Scientist: How does a binder cover exposed greasy side chains while accommodating the charged and polar groups among them? That is the problem at this site on a mycothiol-dependent maleylpyruvate isomerase metal-binding domain-containing protein from Actinomycetota.

The target sequence is MPELIDLHATAMGEFDRRVRAVGTADWGRPTPCRDWDVHDLVDHLVTEQLWVPHLLSGGRVRDLAEDLAGDNLGEEPAATWAIASREARLAWLSPGALERTVHLSMGDAPGEHYLWEMTFDLAVHAWDLARAVGADERLDPGLVAELRVWTGDRPLGPAPMFEAPAAVPDGASPQDRLLALTGRTP

The starting minibinder, of 68 residues, is MKKKRKKRKLNLDDKELEKLLQILFQNPPFNSSEIKEMKEYFREKGATFDSLEETFQEFFEEVSEEEK

In silico complex, binder last:
Amino acid sequence: MPELIDLHATAMGEFDRRVRAVGTADWGRPTPCRDWDVHDLVDHLVTEQLWVPHLLSGGRVRDLAEDLAGDNLGEEPAATWAIASREARLAWLSPGALERTVHLSMGDAPGEHYLWEMTFDLAVHAWDLARAVGADERLDPGLVAELRVWTGDRPLGPAPMFEAPAAVPDGASPQDRLLALTGRTP
Amino acid sequence: MKKKRKKRKLNLDDKELEKLLQILFQNPPFNSSEIKEMKEYFREKGATFDSLEETFQEFFEEVSEEEK
């Protein structure tokens, strides 16, 4: 069974690979995330990475919220993503990261819960980005399998705060079943 | 010093605030319609940067009561 920290590396690679596939004409293209173009999607993921070292150091959301509220992607999107993702990965690799208490918006949680959420987010948004730019939509099957174990078949959070799961056709692939839990239609 | 200690107003436009609220969820299956409702809730309550977590949790409590 893969370790969570290795699943995170796989998910990071899935998103990173699609960021590198974004052409100069693609940044304004719509994505499966309603109201987000490619720039907004990548900016969202960059911003999530920027939070990681702070929260893993025991910081709180309110400490950085103002500083990170604007556009964090800037004029060099791929370079910005590469730096932010590397710094976040280094923080996750620090000793004790998965056992630390992290002050999340919903309350305190172990770093392990935060890492599962981050790994899931990276994987699903890698698919969104791939769909938006016409890249390969297939995610690593091992990553998909482990995320399906983690989520189960249940709704992903309190309704109505999360998208209602989409209908799943008979014979849907494991990946299509995972994405359907998020309300996406592959 | 740019920021004040307490009661820092959310001087963010609507898109910036919705972006911040998406980050606060920390989970990819976000309901975009609910993010916009949460934004309006934050405006109505007069949320500040210092009260983000409290206001977020209060919104969830009210949503849970309505589901019952």

Colleague: Every structure and binding effect here is a computed estimate, not a measurement.

Scientist: Taking that binder as the current lead, does the mutant with p.Asp50Thr and p.Glu53Leu lose affinity?

Colleague: Yes, predicted affinity falls sharply. Binder Glu53 forms a salt bridge with target Arg62 and hydrogen-bonds to the Val61 backbone, while binder Asp50 only grazes that arginine. The mutant cannot be placed reliably. Leucine's inability to make those polar bonds may be responsible, though the mutations aren't separated.

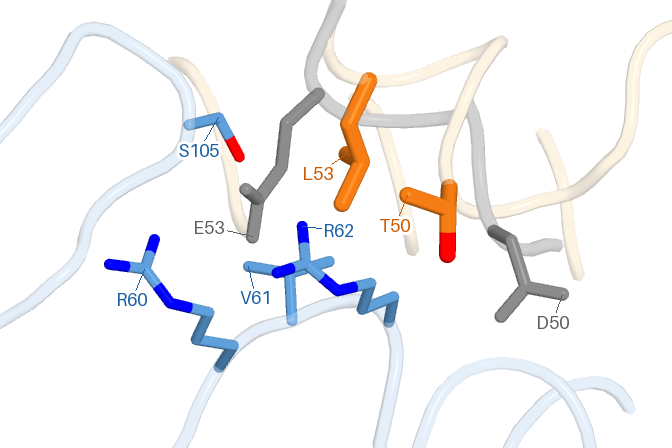
Binder p.Glu53Leu and p.Asp50Thr overlaid on the earlier pose, with old side chains gray, new ones orange, and target Arg60, Val61, Arg62 and Ser105 blue. These views use one predicted model apiece and draw its polar contacts as dashes; only those that persist from model to model count as bonds in the text.

Scientist: How would you characterise the impact of p.Arg5Lys with p.Pro29Tyr on the bound state?

Colleague: The modelled bound state is stabilised, so this becomes the current lead. Binder Pro29 rests on target Thr182; tyrosine also reaches Phe120, Pro155 and Phe162 and hydrogen-bonds to the Leu156 backbone. Binder Pro28 gains a backbone hydrogen bond to target Arg184. The ring plausibly fills a hydrophobic patch, although p.Arg5Lys, without steady contact, could contribute.

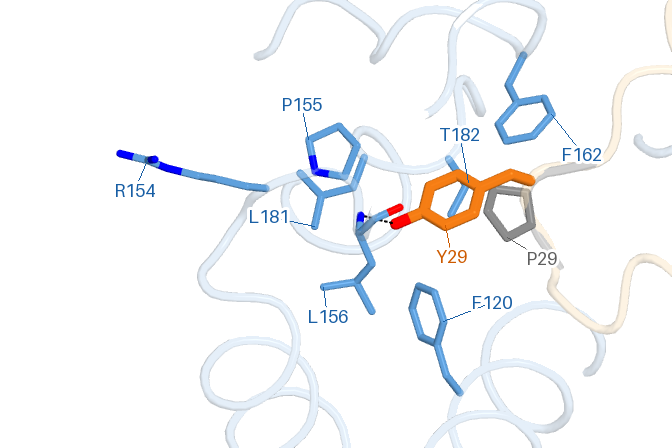
Binder p.Pro29Tyr among target Phe120, Pro155, Leu156, Phe162 and Thr182.

Scientist: Is binding impaired by p.Arg8Met?

Colleague: Yes, predicted binding is severely impaired. Binder Arg8 pairs with target Glu66, and the mutant has no dependable placement. Methionine cannot form that salt bridge, but this alone may not explain so large a drop.

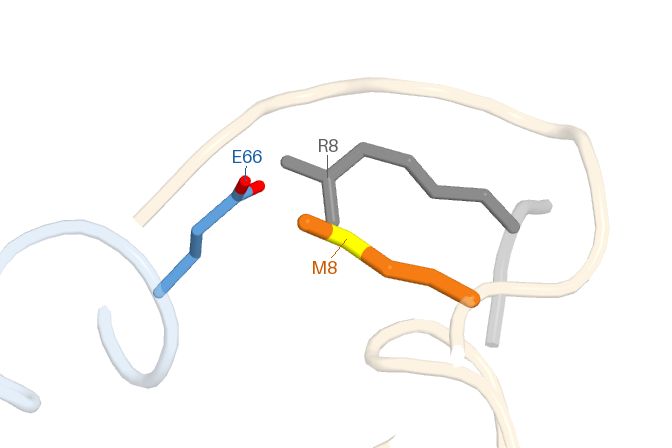
Binder p.Arg8Met overlaid on the earlier pose beside target Glu66.

Scientist: With p.Phe56Tyr and p.Val63Ile, does the binder become less sticky?

Colleague: Yes, far less sticky in the prediction. Binder Phe56 lies against target Ser105 and Met106, and binder Val63 against target Pro160 and Met161. No convincing arrangement emerges afterwards. Perhaps these spots lack room for an added hydroxyl or a longer branch.

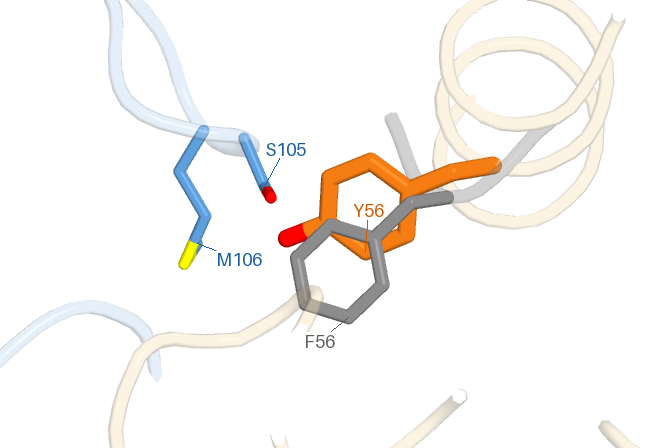
Binder p.Phe56Tyr beside target Ser105 and Met106.

Scientist: Could p.Leu12Met with p.Ile23Thr cost the binder some grip?

Colleague: No, the predicted grip stays about as before, so the current lead stands. Binder Ile23 touches target His44, Thr47 and Trp51, whereas the smaller threonine keeps only Thr47. Binder Met12 merely brushes target Ala69, where leucine packs. These thinner contacts don't explain the even result.

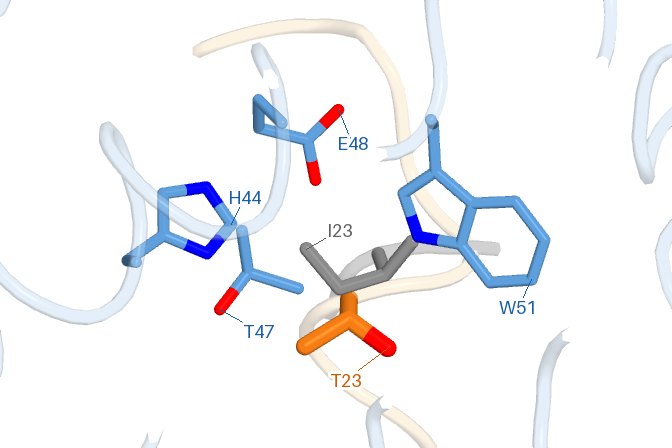
Binder p.Ile23Thr near target His44, Thr47, Glu48 and Trp51.

Scientist: Would you expect p.Glu34Ile with p.Ser64Glu to destabilise the complex?

Colleague: No, I expect stabilisation, and both join the current lead. Binder residue 34 shifts from target Met161 to Pro160, a nonpolar stretch that may suit isoleucine better than a carboxylate. Binder position 64 has no steady contact either way. Elsewhere, binder Gln22 and Gln26 gain hydrogen bonds to target Trp36 and Ser105 respectively, while binder Lys36 loses its salt bridge to target Asp35. Neither mutation earns sole credit.

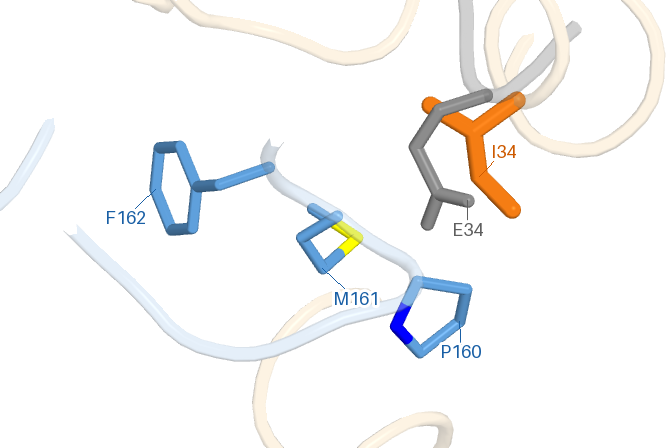
Binder p.Glu34Ile beside target Pro160, Met161 and Phe162.

Scientist: Does the mutant with p.Leu20Phe and p.Met38Ile lose affinity?

Colleague: Yes, much of the predicted affinity is lost. Binder Phe20 keeps leucine's contact with target Ala65 and adds Ala69, while binder residue 38 stops grazing target Met161. However, binder Gln26, Phe30 and Phe60 lose contacts with target Ser105, Trp36 and Phe162 respectively, suggesting that the new shapes disturb the wider fit.

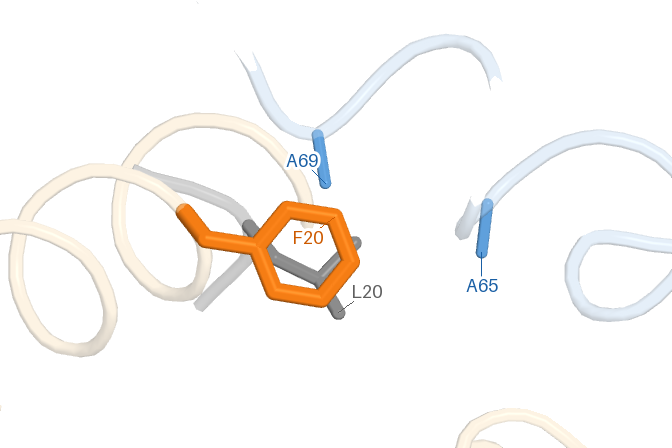
Binder p.Leu20Phe beside target Ala65 and Ala69.

Scientist: What do p.Leu24Tyr and p.Phe49Tyr do to the bound state?

Colleague: They are predicted to destabilise it. Binder Tyr49 sits on target Ala65 and Glu66 as phenylalanine does. Binder Tyr24 still touches target Ser105, but loses leucine's backbone hydrogen bond to it and the packing against Val61. The ring may be too bulky there, though either mutation could matter.

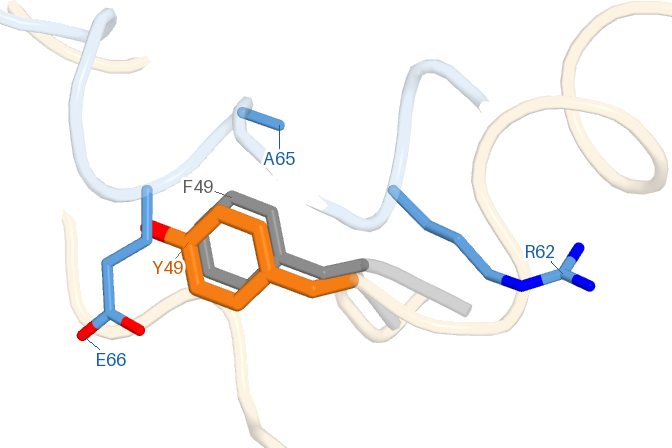
Binder p.Phe49Tyr near target Arg62, Ala65 and Glu66.

Scientist: Is binding impaired by p.Pro28Val with p.Ser33Trp?

Colleague: Yes, heavily, by the prediction. Binder Pro28 nestles among target Phe120, Asp121, Val124 and His125, and binder Ser33 hydrogen-bonds to target Arg34. The mutant's position is uncertain. Losing proline's backbone constraint could loosen the loop, or tryptophan could crowd a small polar site.

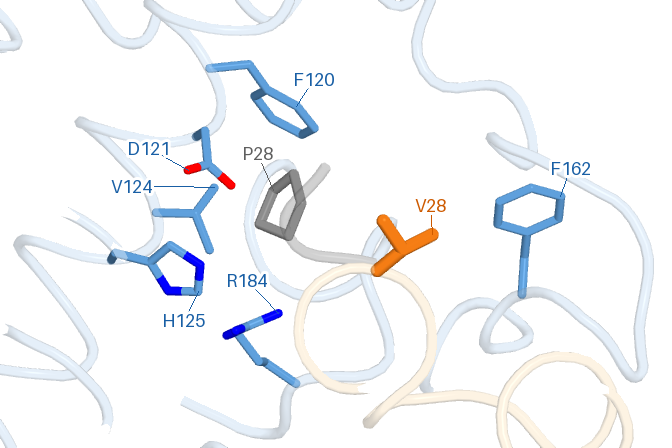
Binder p.Pro28Val overlaid on the earlier pose among target Phe120, Asp121, Val124, His125 and Arg184.

Scientist: With p.Gln26Asn and p.Glu64Lys, is the binder less sticky?

Colleague: Yes, it is computed to be much less sticky. Binder Gln26 hydrogen-bonds to the target's Ser105 backbone, while binder Glu64 has no steady partner. Asparagine may be too short for that bond, but the mutant has no trustworthy placement, and the charge reversal could also matter.

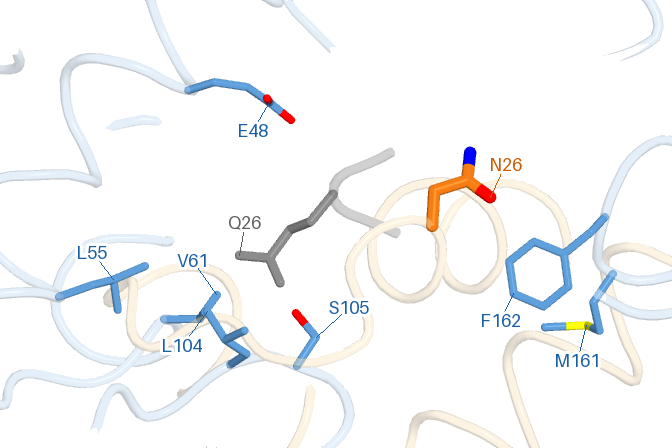
Binder p.Gln26Asn overlaid on the earlier pose near target Glu48, Leu104 and Ser105.

Scientist: Could p.Glu16Val with p.Glu67Gln cost some grip?

Colleague: Yes, the modelled grip loosens greatly. Binder residue 16 only skims target Ala69 in either form, and binder residue 67 goes from packing against target Pro160 to brushing it. Binder Leu12, Ile23 and Phe30 also lose packing with target Ala69, His44 and Trp36 respectively. The small local changes don't readily explain this.

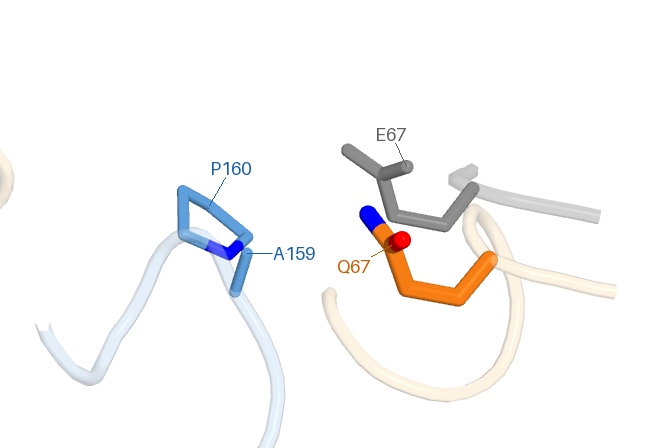
Binder p.Glu67Gln beside target Ala159 and Pro160.

Scientist: Would you expect p.Arg8Asn with p.Glu64Met to destabilise the complex?

Colleague: No, expected stability stays about the same, and neither is kept. Binder Asn8 gives up arginine's bonds to target Glu66 and the Arg62 backbone, while binder Met64 gains packing against target Pro158. Either these offset each other or the arginine's bonds are dispensable.

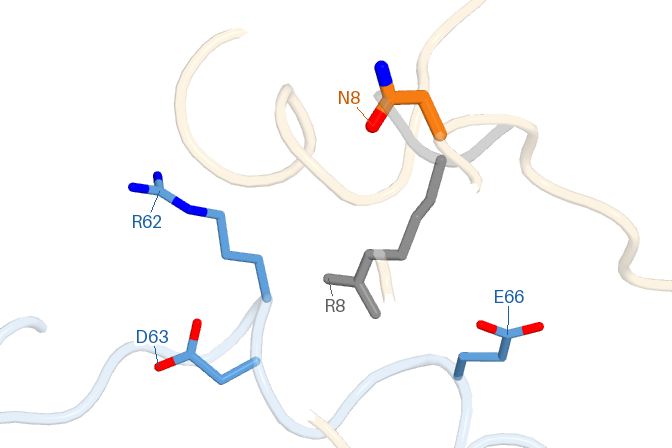
Binder p.Arg8Asn near target Arg62, Asp63 and Glu66.

Scientist: Does the mutant with p.Tyr29Lys and p.Asn31Tyr lose affinity?

Colleague: Yes, predicted affinity drops. Binder Tyr29 covers target Phe120, Leu156, Phe162 and Thr182, whereas lysine just grazes Asp121. Binder Asn31 hydrogen-bonds to the backbone of target Pro160 and Met161; tyrosine instead lies against Cys33 and Arg34. Together they seem to sacrifice both hydrophobic cover and backbone pairing.

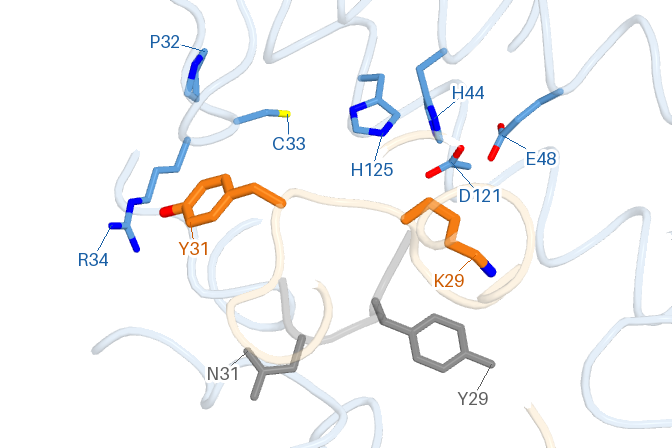
Binder p.Tyr29Lys and p.Asn31Tyr near target Cys33, Arg34 and Asp121, with the old binder overlaid on the new pose.

Scientist: How does p.Leu24Met affect the bound state?

Colleague: It is predicted to stabilise it, and this becomes the current lead. Like leucine, binder Met24 touches target Val61 and Ser105 and hydrogen-bonds to that serine through its backbone. The unchanged contacts don't explain the gain; perhaps a flexible, unbranched chain settles in more easily.

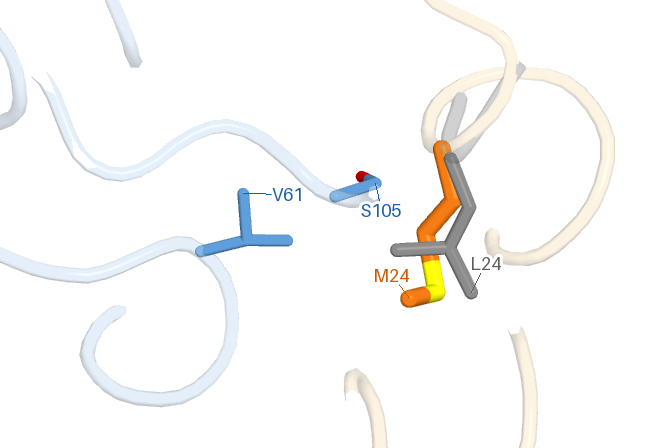
Binder p.Leu24Met beside target Val61 and Ser105.

Scientist: Is binding impaired by p.Phe25Ile?

Colleague: Yes, modelled binding suffers badly. Binder Phe25 lies against target Met161 and Phe162, and with isoleucine no reliable complex emerges. Hydrophobicity alone seems insufficient: a broad aromatic face probably suits the neighbouring sulfur and ring better than a short, branched chain.

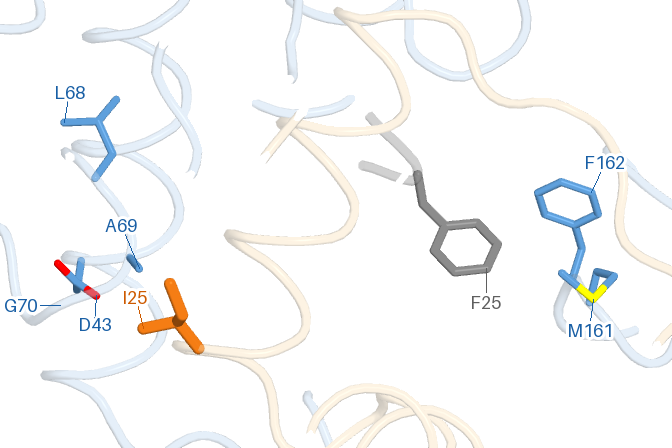
Binder p.Phe25Ile overlaid on the earlier pose, with target residues including Met161 and Phe162.

Scientist: Do p.Arg8Asn and p.Gln26Leu make the binder less sticky?

Colleague: Yes, less sticky, as modelled. Binder Arg8 now only brushes target Arg62, and asparagine has no steady contact. Binder Leu26 keeps target Leu104 and adds Tyr114 and Glu117, but lacks glutamine's hydrogen bonds to Ser105. Extra packing may not repay those bonds, although the mutation isn't isolated.

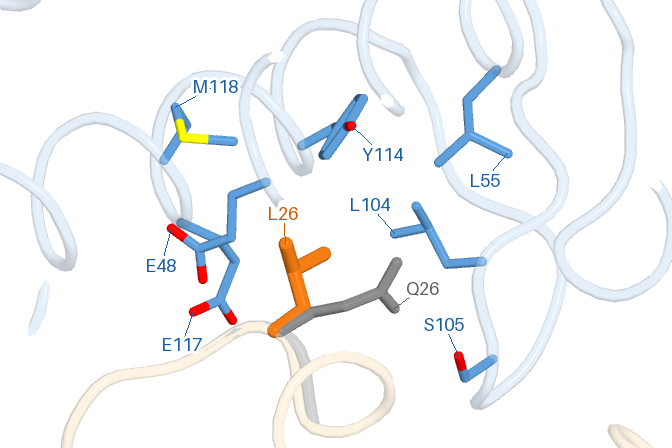
Binder p.Gln26Leu among target Leu104, Ser105, Tyr114 and Glu117.

Scientist: Could p.Phe30Met cost some grip?

Colleague: Yes, the predicted grip loosens. Binder Phe30 leans on target Trp36; methionine leaves it and only skims Met161, Phe162 and Glu163. Contact between aromatic rings seems valuable here.

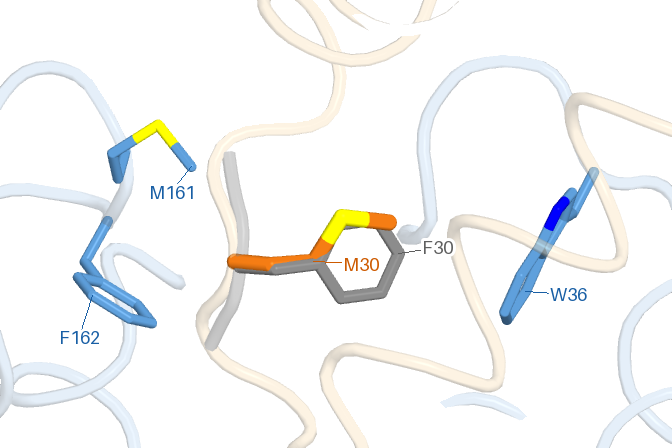
Binder p.Phe30Met near target Trp36, Met161 and Phe162.

Scientist: Would you expect p.Asn27His with p.Glu54Asp to destabilise the complex?

Colleague: Yes, I expect strong destabilisation. Binder His27 turns asparagine's glancing contacts into packing against target Glu117 and Phe162 and a hydrogen bond to that glutamate. Binder position 54 has no steady partner in either form. Yet binder Phe30 loses target Trp36, so the larger histidine may displace the loop, or aspartate may weaken its own helix.

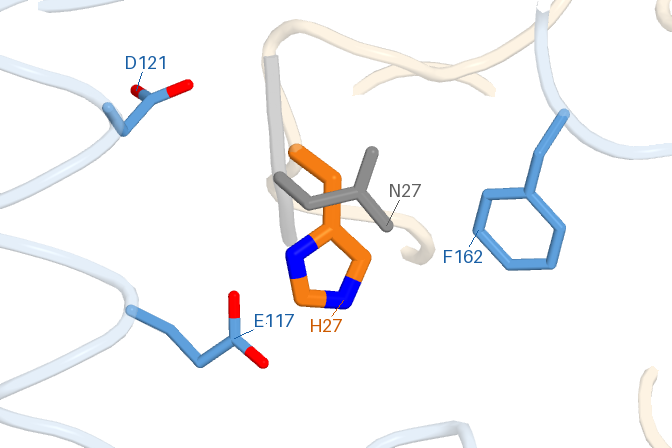
Binder p.Asn27His near target Glu117, Asp121 and Phe162.

Scientist: Which design comes out best overall?

Colleague: The one carrying p.Arg5Lys, p.Leu24Met, p.Pro29Tyr, p.Glu34Ile and p.Ser64Glu. It is predicted to bind far better than the start, with a confidently modelled interface.

Its sequence is MKKKKKKRKLNLDDKELEKLLQIMFQNPYFNSSIIKEMKEYFREKGATFDSLEETFQEFFEEVEEEEK

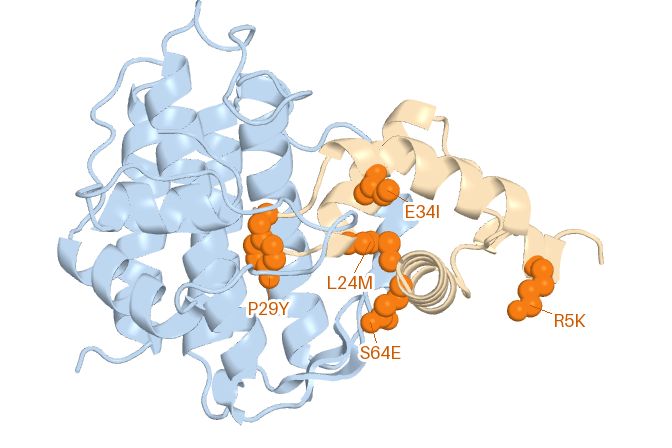
The whole final complex, with the target pale blue, the binder pale orange and side chains that differ from the start as orange spheres.

Scientist: So what does this target want from a binder?

Colleague: The predictions favor shaped hydrophobic contacts mixed with hydrogen bonds, especially from the binder's second helix and the following loop. Single mutations give the clearest evidence: flexible methionine at binder position 24 against target Val61 and Ser105, and aromatic rings at binder 25 and 30, facing the target's Met161–Phe162 stretch and Trp36 respectively.

Paired mutations more tentatively support binder Gln26 bonding to target Ser105, rigid Pro28 and aromatic Tyr29 against target Phe120, and binder Asn31 and nonpolar Ile34 beside target Pro160. On the binder's fourth helix, they favor keeping acidic Glu53 opposite target Arg62, along with the hydrophobic binder residues Phe56 and Val63.

The predictions argue against removing those rings, shortening binder Gln26 or removing its amide, and, with the same caution about pairs, adding bulky rings at binder positions 20, 24, 27, 31 or 33. A new local contact can come with a poorer fit across the rest of the interface.